# Nanobody Mutations at the Surface of an ACT Domain-Containing Protein

The target is an ACT domain-containing protein from unclassified Spirochaetota.

Target sequence: MIKQVSVFMENRVGRLYHIAKTLGEKKINIRALSLADTSDFGILRLIVDEPDKAIEILKAEKYTVSPTNVLAIEVEDHPGGLSEILGTFDKNAINIEYMYALPKRTGGKAVMIFRFDDAEIEKKLSMAGVKPLKDEDIKTI

Starting nanobody, numbered sequentially rather than by an antibody scheme: QVQLVETGGGLVQPGGSLRLSCTASGFDLSGSMTTWYRQAPGKQRELVAVIMGGEGSTNYTDSVRGRFTISRDNTKNMVYLQMNSLKPEDTAVYYCNVDLGDSWGQGTQVTVSS

Predicted complex (target, then binder):
């Protein structure tokens, strides 16, 4: 599993900018992000190169932040590629809580970040023939 | 789908206390953000409290800060909302939610009335 940085955000004006600026000043690279929000608050989900350091930095700035375990999975980068992996999940009764893209430099396949609603998900993925990327794999893409 | 179950509501006098419980079947709450919302009749659902995964950082809407406490028991896979000094304006159906998902339980009714 990979460590996502999850940040609770009540008042979004200027908060996203401040997070990005703070992490940039501390040389933390944001690899991917997803913002899920309602009218009153949101959660910023970050994939960064140094997640533990990012969490400490953001806590020092008084953000409500925590690590979340997520999975990075390669998806075929052609029309229908996403539907192929989603079809595999459907056939195996695997429910997705949320997902977002991880931009990459390697050709041929896309990488998607997934959060699942099952504590035994790694076992189910293995049985379905799906192999998540390891932390070291993420660093090279 | 995550199935959420809220319990612990009831009728209580102003100034009283209740503890609400939230659990999710087949899902480990310790790694996720759990949120309590409430919805009064004719009003929109509003945030009450949040507990983050991991070490469990918390946050609250201003109207409940200092009166309500959100907590998690990882051994029971439960999230609680301890509600003290209850006021008539706290009357609502209370819901828990995980990671801002679209799955909702039936909620639990809290009624604060003399």
């Amino acid at each position: 599993m990979i460590k996502q940085v999850s940040v609770f955000m009540e008042n979004r004006v200027g908060r996203l900018y401040h997070i990005a600026k703070t992490l940039g000043e501390k040389k933390i690279n944001i690899r991917a992000l997803s913002l899920a929000d309602t009218s009153d608050f949101g959660i910023l989900r970050l994939i960064v190169d140094e997640p533990d350091k990012a969490i400490e930095i953001l806590k020092a700035e008084k953000y409500t932040v925590s690590p979340t375990n997520v999975l990075a999975i390669e998806v075929e980068d052609h029309p229908g590629g996403l539907s192929e992996i989603l079809g595999t999940f459907d056939k195996n009764a695997i429910n997705i809580e949320y997902m977002y893209a991880l931009p990459k430099r390697t050709g041929g396949k896309a990488v998607m970040i997934f959060r699942f609603d099952d504590a035994e998900i790694e076992k189910k993925l293995s049985m379905a023939g799906v192999k998540p990327l390891k932390d070291e794999d993420i660093k090279t893409i | 789908q995550v199935q959420l179950v809220e319990t612990g509501g009831g009728l209580v006098q102003p100034g009283g206390s209740l503890r609400l419980s939230c659990t999710a079947s087949g899902f480990d709450l310790s790694g996720s953000m759990t949120t309590w919302y409430r919805q009064a009749p004719g009003k929109q659902r509003e945030l009450v409290a949040v507990i983050m995964g991991g070490e469990g950082s918390t946050n609250y809407t201003d109207s409940v800060r200092g009166r309500f406490t959100i907590s998690r028991d990882n051994t029971k896979n439960m999230v609680y909302l301890q509600m003290n000094s209850l006021k008539p304006e706290d009357t609502a159906v209370y819901y828990c939610n995980v990671d801002l998902g679209d799955s909702w339980g039936q909620g639990t009714q809290v009624t604060v009335s003399s």

All structures and binding effects described here are computed predictions, and none has been measured.

## The CDR loops and the target's Arg115 and Phe8

The first mutant combines F27W and S32V in CDR1. In the starting sequence, which serves as the working design, Phe27 rests against the target's Glu97 and Asp117, and Ser32 hydrogen-bonds to its Arg115. The model says the pair weakens the interface. Trp27 keeps the same neighbours, but Val32 only grazes Arg115, and the binder's Asp99 loses a backbone hydrogen bond to the target's Arg45. Removing a hydroxyl from this polar patch may be the cost, though either mutation could be responsible.

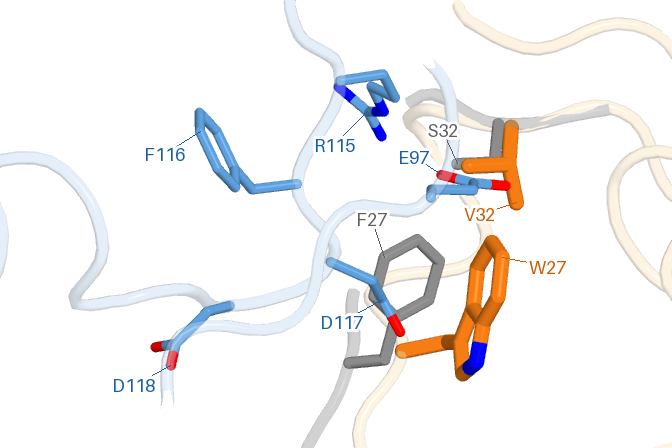
F27W and S32V near the target's Glu97, Arg115 and Asp117, with old side chains in gray, new ones in orange and target residues in blue. Only one of the repeated predictions is pictured each time, with dashes for its possible hydrogen bonds; the text goes by what most predictions agree on, which may be fewer bonds.

S32P and G53S replace that same serine and a CDR2 glycine whose backbone hydrogen-bonds to the target's Ser66. With these mutations, the binder is expected to bind far less avidly. No reliable pose emerges. Proline restricts the backbone and serine lacks glycine's freedom, so either loop might be distorted.

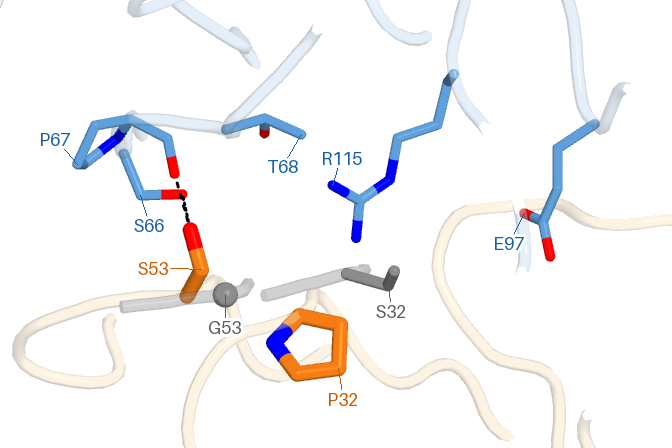
G53S and S32P with the target's Ser66, Pro67, Thr68, Glu97 and Arg115.

N59S shortens a CDR2 asparagine that lies against the target's Phe8 and hydrogen-bonds to its Thr64. It is best thought of as a predicted downgrade to binding. The nanobody docks differently, with Ser59 against the target's Phe41, which suggests that the longer side chain helps hold the original orientation.

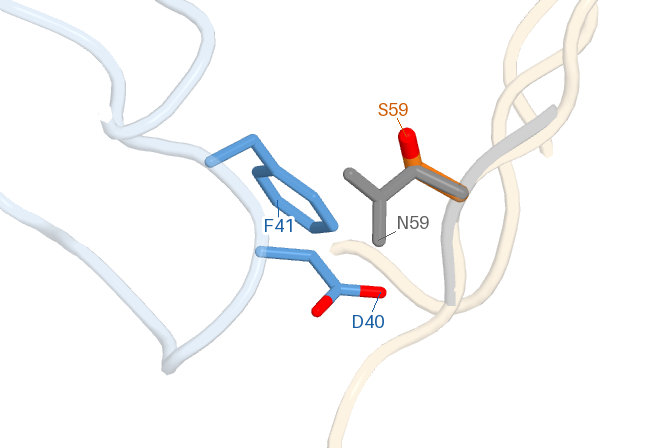
N59S near the target's Asp40 and Phe41, with the old binder laid onto the new pose.

The next mutant carries S57N and D99L. Ser57 only brushes the target's Thr64 and Val65. Asp99, in CDR3, forms a salt bridge with the target's Arg115 and a backbone hydrogen bond to Arg45, and lies against Tyr98 and the like-charged Glu97. Compared with the working design, this mutant is predicted to lose much of its affinity. The model cannot place it with confidence. Losing an acid between two arginines is the likelier cause, although S57N is not excluded.

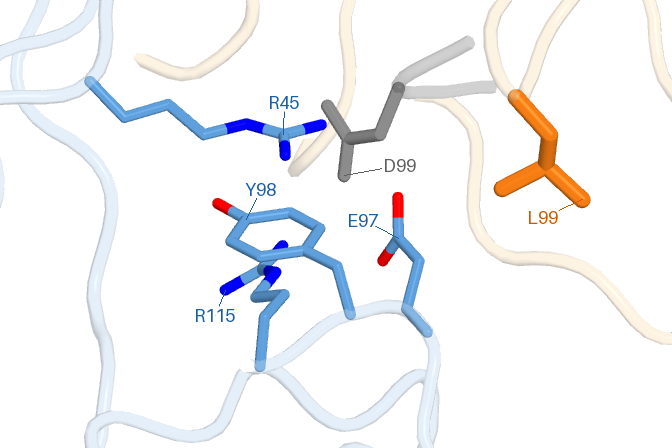
D99L among the target's Arg45, Glu97, Tyr98 and Arg115.

D28W and N59Y put aromatic rings in place of Asp28, which just reaches the target's Ala119, and Asn59, the partner of its Phe8 and Thr64. They leave an about equally good binder in the prediction. Trp28 settles against Ala119, while Tyr59 keeps Phe8 and hydrogen-bonds to the target's Glu10 instead of Thr64. One polar contact seems to substitute for another, and the working design stays unchanged.

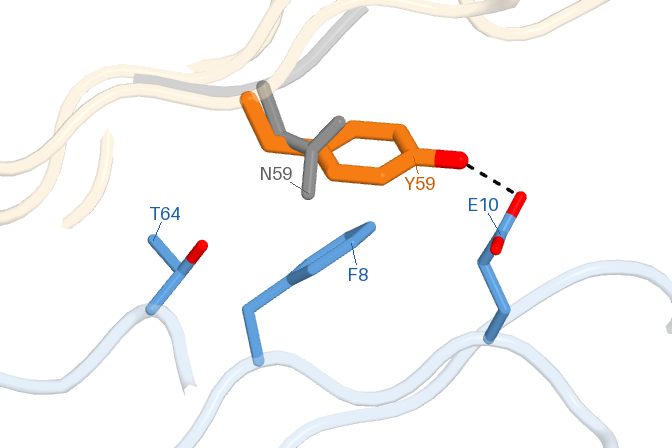
N59Y beside the target's Phe8, Glu10 and Thr64.

## The charged patch and the strands around Ile43

E55D, S57A and D99E alter the binder's salt bridge to the target's Lys59, its light contact with Thr64 and Val65, and its acid beside Arg45 and Arg115, respectively. The model says they strengthen the interface, and the mutant becomes the working design. Asp55 retains the bridge to Lys59, and Ala57 remains peripheral. Glu99 now forms its salt bridge with Arg45 rather than Arg115, still close to the target's Glu97. This new pairing may help, but the gain cannot be assigned to one mutation.

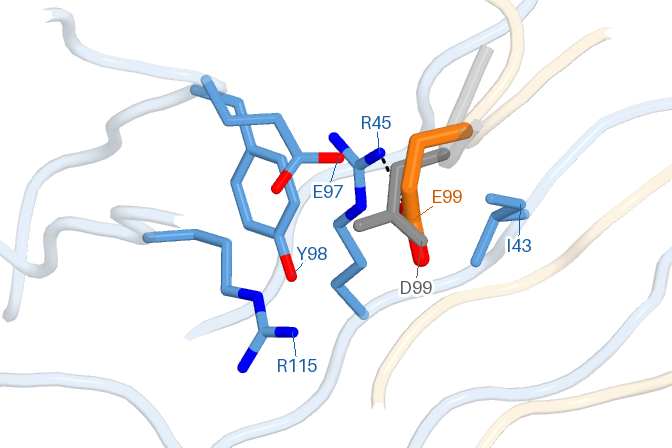
D99E with the target's Ile43, Arg45, Glu97, Tyr98 and Arg115.

M52I changes a CDR2 methionine that sits on the target's Ser6, Phe8 and Thr64. With it, the binder is expected to bind more avidly, so the mutation is carried forward. Ile52 keeps those neighbours, adds Val7, Ile43, Val65 and Ser66, and takes over from Gly53 the backbone hydrogen bond to Ser66. CDR1 also rearranges its contacts: the backbones of Asp28, Ser30 and Gly31 now bond to the target's Asp117, Arg115 and Thr68, respectively. The stiffer, branched side chain probably fits these strands more snugly and seats the neighbouring loop better.

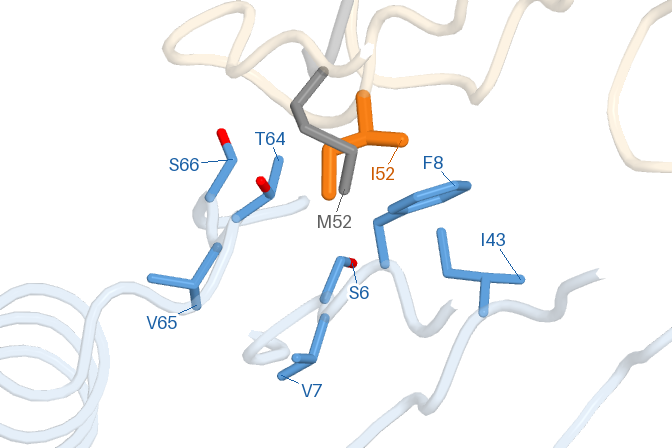
M52I against the target's Ser6, Val7, Phe8, Ile43 and Thr64 to Ser66.

T35L, V50W and A57Y all add bulk. Thr35 has marginal contact with the target's Phe41, Val50 lies on its Phe8, and Ala57 skims Thr64 to Ser66. Together they amount to a large predicted downgrade, with no dependable pose. Crowding is plausible, particularly where valine already meets Phe8.

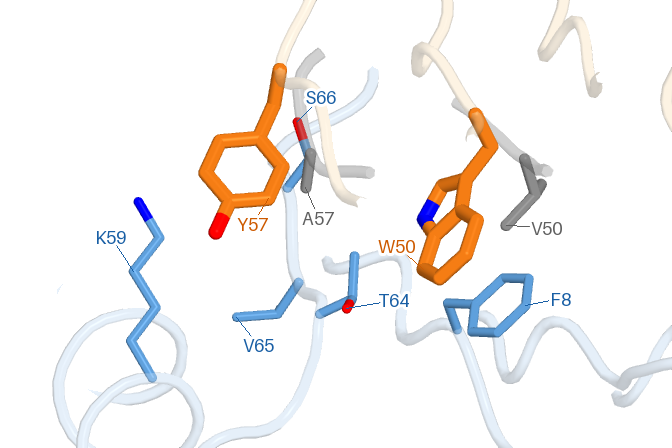
A57Y and V50W near the target's Phe8, Lys59 and Thr64 to Ser66.

S32R and I52V replace the serine that now hydrogen-bonds to the target's Glu97 and Arg115, and the isoleucine that spans its strands. Relative to the working design, they are predicted to reduce affinity sharply. Arg32 gains a salt bridge with Glu97 and a hydrogen bond to the target's Phe116 backbone, but brings positive charge close to Arg115. Val52 retains only Thr64 and Ser66, and the CDR1 backbone bonds gained with M52I disappear. Repulsion and thinner packing may both contribute.

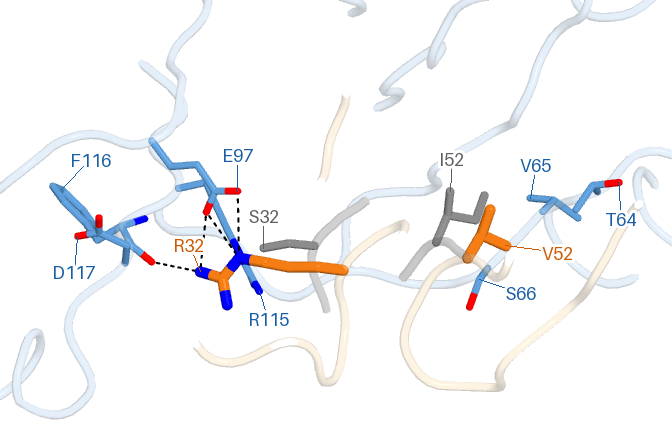
I52V and S32R with the target's Thr64 to Ser66, Glu97 and Arg115 to Asp117.

M33F, in CDR1, exchanges a methionine lying on the target's Ile43 for an aromatic residue. It leaves a weaker binder, according to the model. Phe33 still touches Ile43, but the binder's Ile52 loses the target's Ser6, Val7 and Phe8. The rigid ring seems to disturb packing that flexible methionine accommodates.

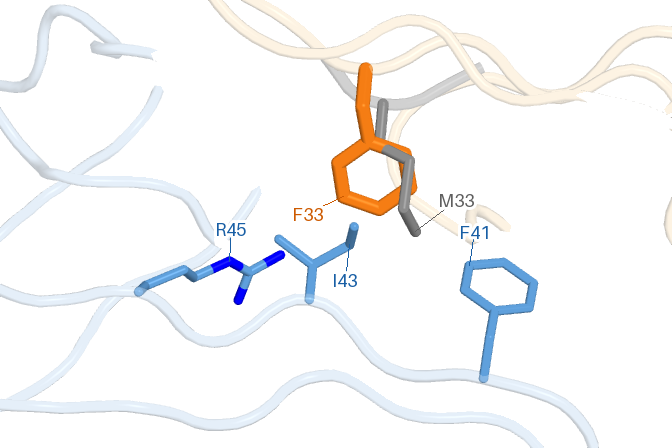
M33F beside the target's Phe41, Ile43 and Arg45.

## CDR2 and the target's segment from Thr64 to Asn69

D28R and G54D change residues that interact through their backbones, Asp28 with the target's Asp117 and Gly54 with its Ser66 and Pro67. The model says the pair strengthens the interface, making this the new working design. Asp54 preserves glycine's bonds, leans on Pro67, and hydrogen-bonds to the side chain and backbone of the target's Asn69. Arg28 bonds to the target's Phe116 backbone and rests on Ala119, though near the like-charged Arg115. The added contacts apparently outweigh that repulsion and Ile52's loss of Ser66, but neither mutation is tested alone.

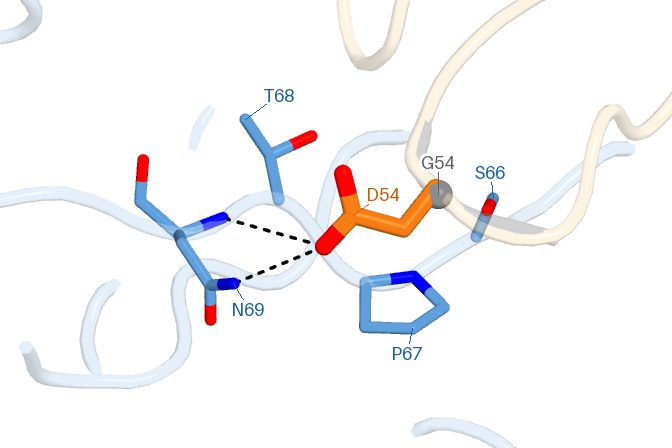
G54D along the target's Ser66, Pro67, Thr68 and Asn69.

A57K introduces a long, positive side chain where alanine lightly touches the target's Thr64 to Ser66. With it, the binder is expected to bind less avidly. Lys57 lies against Ser66 but approaches the target's Lys59, and nearby contacts are reshuffled, with the binder's Met33 losing the target's Phe41. Repulsion between the lysines is a likely explanation.

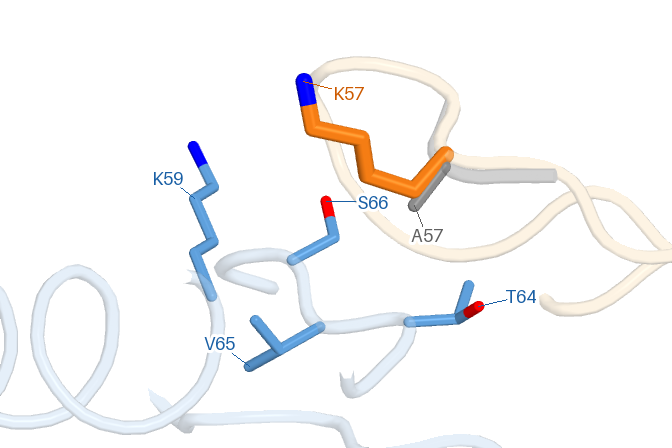
A57K near the target's Lys59, Thr64, Val65 and Ser66.

I52H, D54Y and D55N rewrite much of CDR2. They remove Ile52's hydrophobic packing, Asp54's side-chain bonding to the target's Asn69, and the charge of Asp55, which now sits at its Ser66 and Pro67. The combination is a severe predicted downgrade, and no credible complex is obtained. A polar ring at 52 or a bulky one at 54 could each spoil the fit.

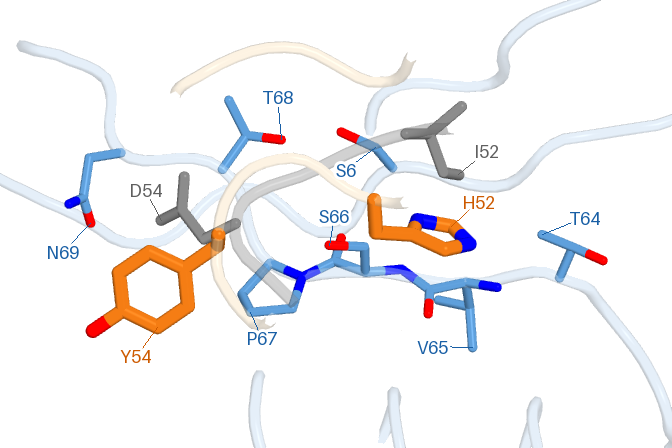
I52H and D54Y with the target's Ser6 and Thr64 to Asn69.

R28T, D54E and E99D remove the arginine beside the target's Phe116 and Ala119, lengthen the acid at its Asn69, and shorten the acid at its Arg45. Compared with the working design, they are predicted to roughly preserve affinity, and they are not retained. Thr28 makes only faint contact, Glu54 still hydrogen-bonds to Asn69, and Asp99 keeps the salt bridge to Arg45. Unless opposing effects cancel, either acid serves at 54 and 99, and Arg28 is dispensable.

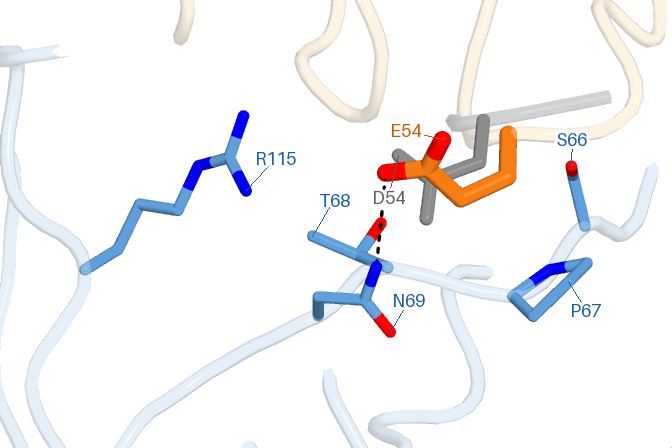
D54E with the target's Ser66 to Asn69 and Arg115.

G26L, G53A and D55S replace two glycines and an acid. Gly26 just meets the target's Asp117, Gly53 skims its Ser66 to Thr68, and Asp55 rests on Pro67 with a backbone bond to Ser66. The mutations leave a much weaker binder in the model, with no trustworthy pose. The earlier mutant lacking Gly53 fares similarly, hinting that the loop needs this glycine, although both include other changes.

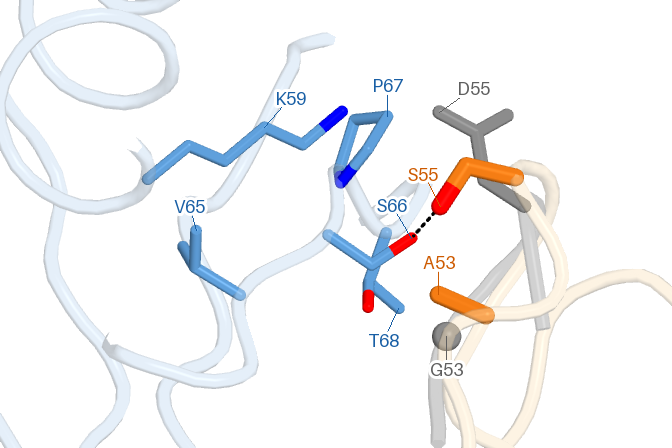
D55S and G53A near the target's Lys59 and Val65 to Thr68.

## CDR1 and the adjoining hydrophobic contacts

S32N and I52A change the serine hydrogen-bonded to the target's Glu97 and the isoleucine covering its Phe8, Ile43 and neighbouring residues. The model says they greatly weaken the interface. The pose shifts, Asn32 bonds to the target's Arg115 instead, and Ala52 only grazes Thr64 to Ser66. The binder's Met33 also loses the target's Phe41. As with valine, a smaller residue at 52 probably leaves the site underfilled, though position 32 changes in both mutants.

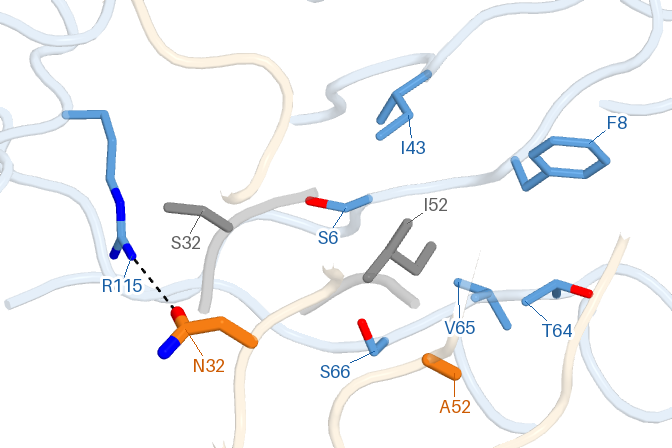
I52A and S32N with the target's Ser6, Phe8, Ile43, Thr64 to Ser66 and Arg115.

G31D places an acid where glycine lightly contacts the target's Thr68 and Arg115. With it, the binder is expected to bind less avidly. Asp31 does form a salt bridge with Arg115 and hydrogen bonds to the target's Asn69, but Ser30 loses its backbone bond to Arg115 and Ser32 its bond to the target's Glu97. The new interactions may come at the expense of the loop's existing fit.

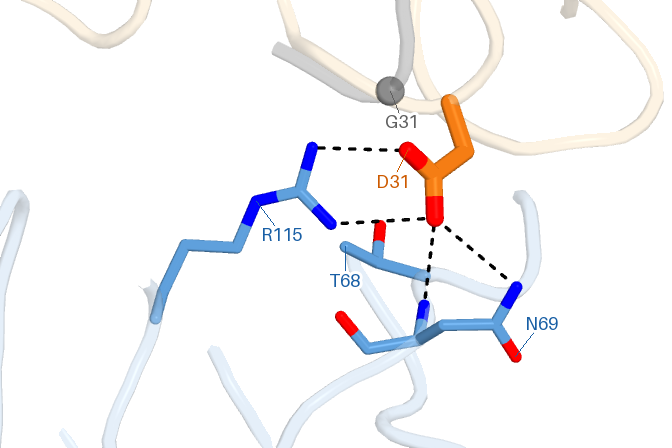
G31D beside the target's Thr68, Asn69 and Arg115.

T34V swaps a hydroxyl for a methyl group in a CDR1 residue with no consistent target contact. It can be regarded as a neutral mutation for predicted binding and is not adopted. Val34 also stays clear of the target, which probably explains the tolerance, although the binder's Glu99 gains contact with the target's Tyr98 and Ile52 loses Phe8.

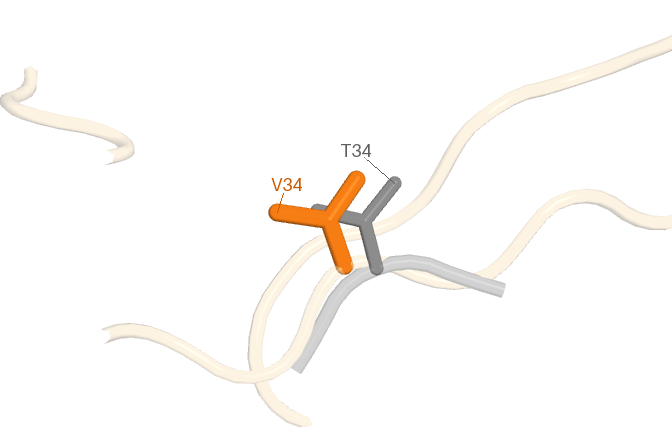
T34V, with no target residue close enough to be drawn.

## What the target asks of a binder

The best design carries D28R, M52I, G54D, E55D, S57A and D99E. Its interface is confidently modelled, and it is predicted to bind far better than the starting nanobody.

Final sequence: QVQLVETGGGLVQPGGSLRLSCTASGFRLSGSMTTWYRQAPGKQRELVAVIIGDDGATNYTDSVRGRFTISRDNTKNMVYLQMNSLKPEDTAVYYCNVELGDSWGQGTQVTVSS

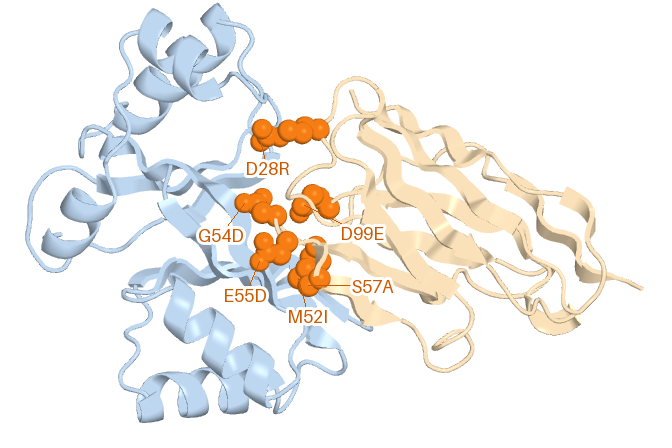
The whole final complex, with the target in pale blue, the binder in pale orange and side chains that differ from the start as orange spheres.

The predictions favor hydrophobic cover for the target's Phe8, Phe41 and Ile43, supplied by the binder's Met33, Val50, Ile52 and Leu100, with framework Tyr37 and Leu47. The clearest preferences, each from a single mutation, are isoleucine over methionine at 52 and methionine over phenylalanine at 33. Position 59 appears to need a residue that reaches the target's Phe8 and offers a hydrogen bond, as asparagine and tyrosine do.

Around this core, the predictions favor an acid at 99 facing the target's Arg45, an acid at 54 facing its Asn69, and Ser32 beside its Glu97 and Arg115, although this evidence comes from combined mutations. Positions 28 and 34 appear permissive. The changes to avoid are lysine at 57, aspartate at 31 and serine at 59, and, less certainly, shrinking Ile52, replacing Gly53 or adding bulk around Val50.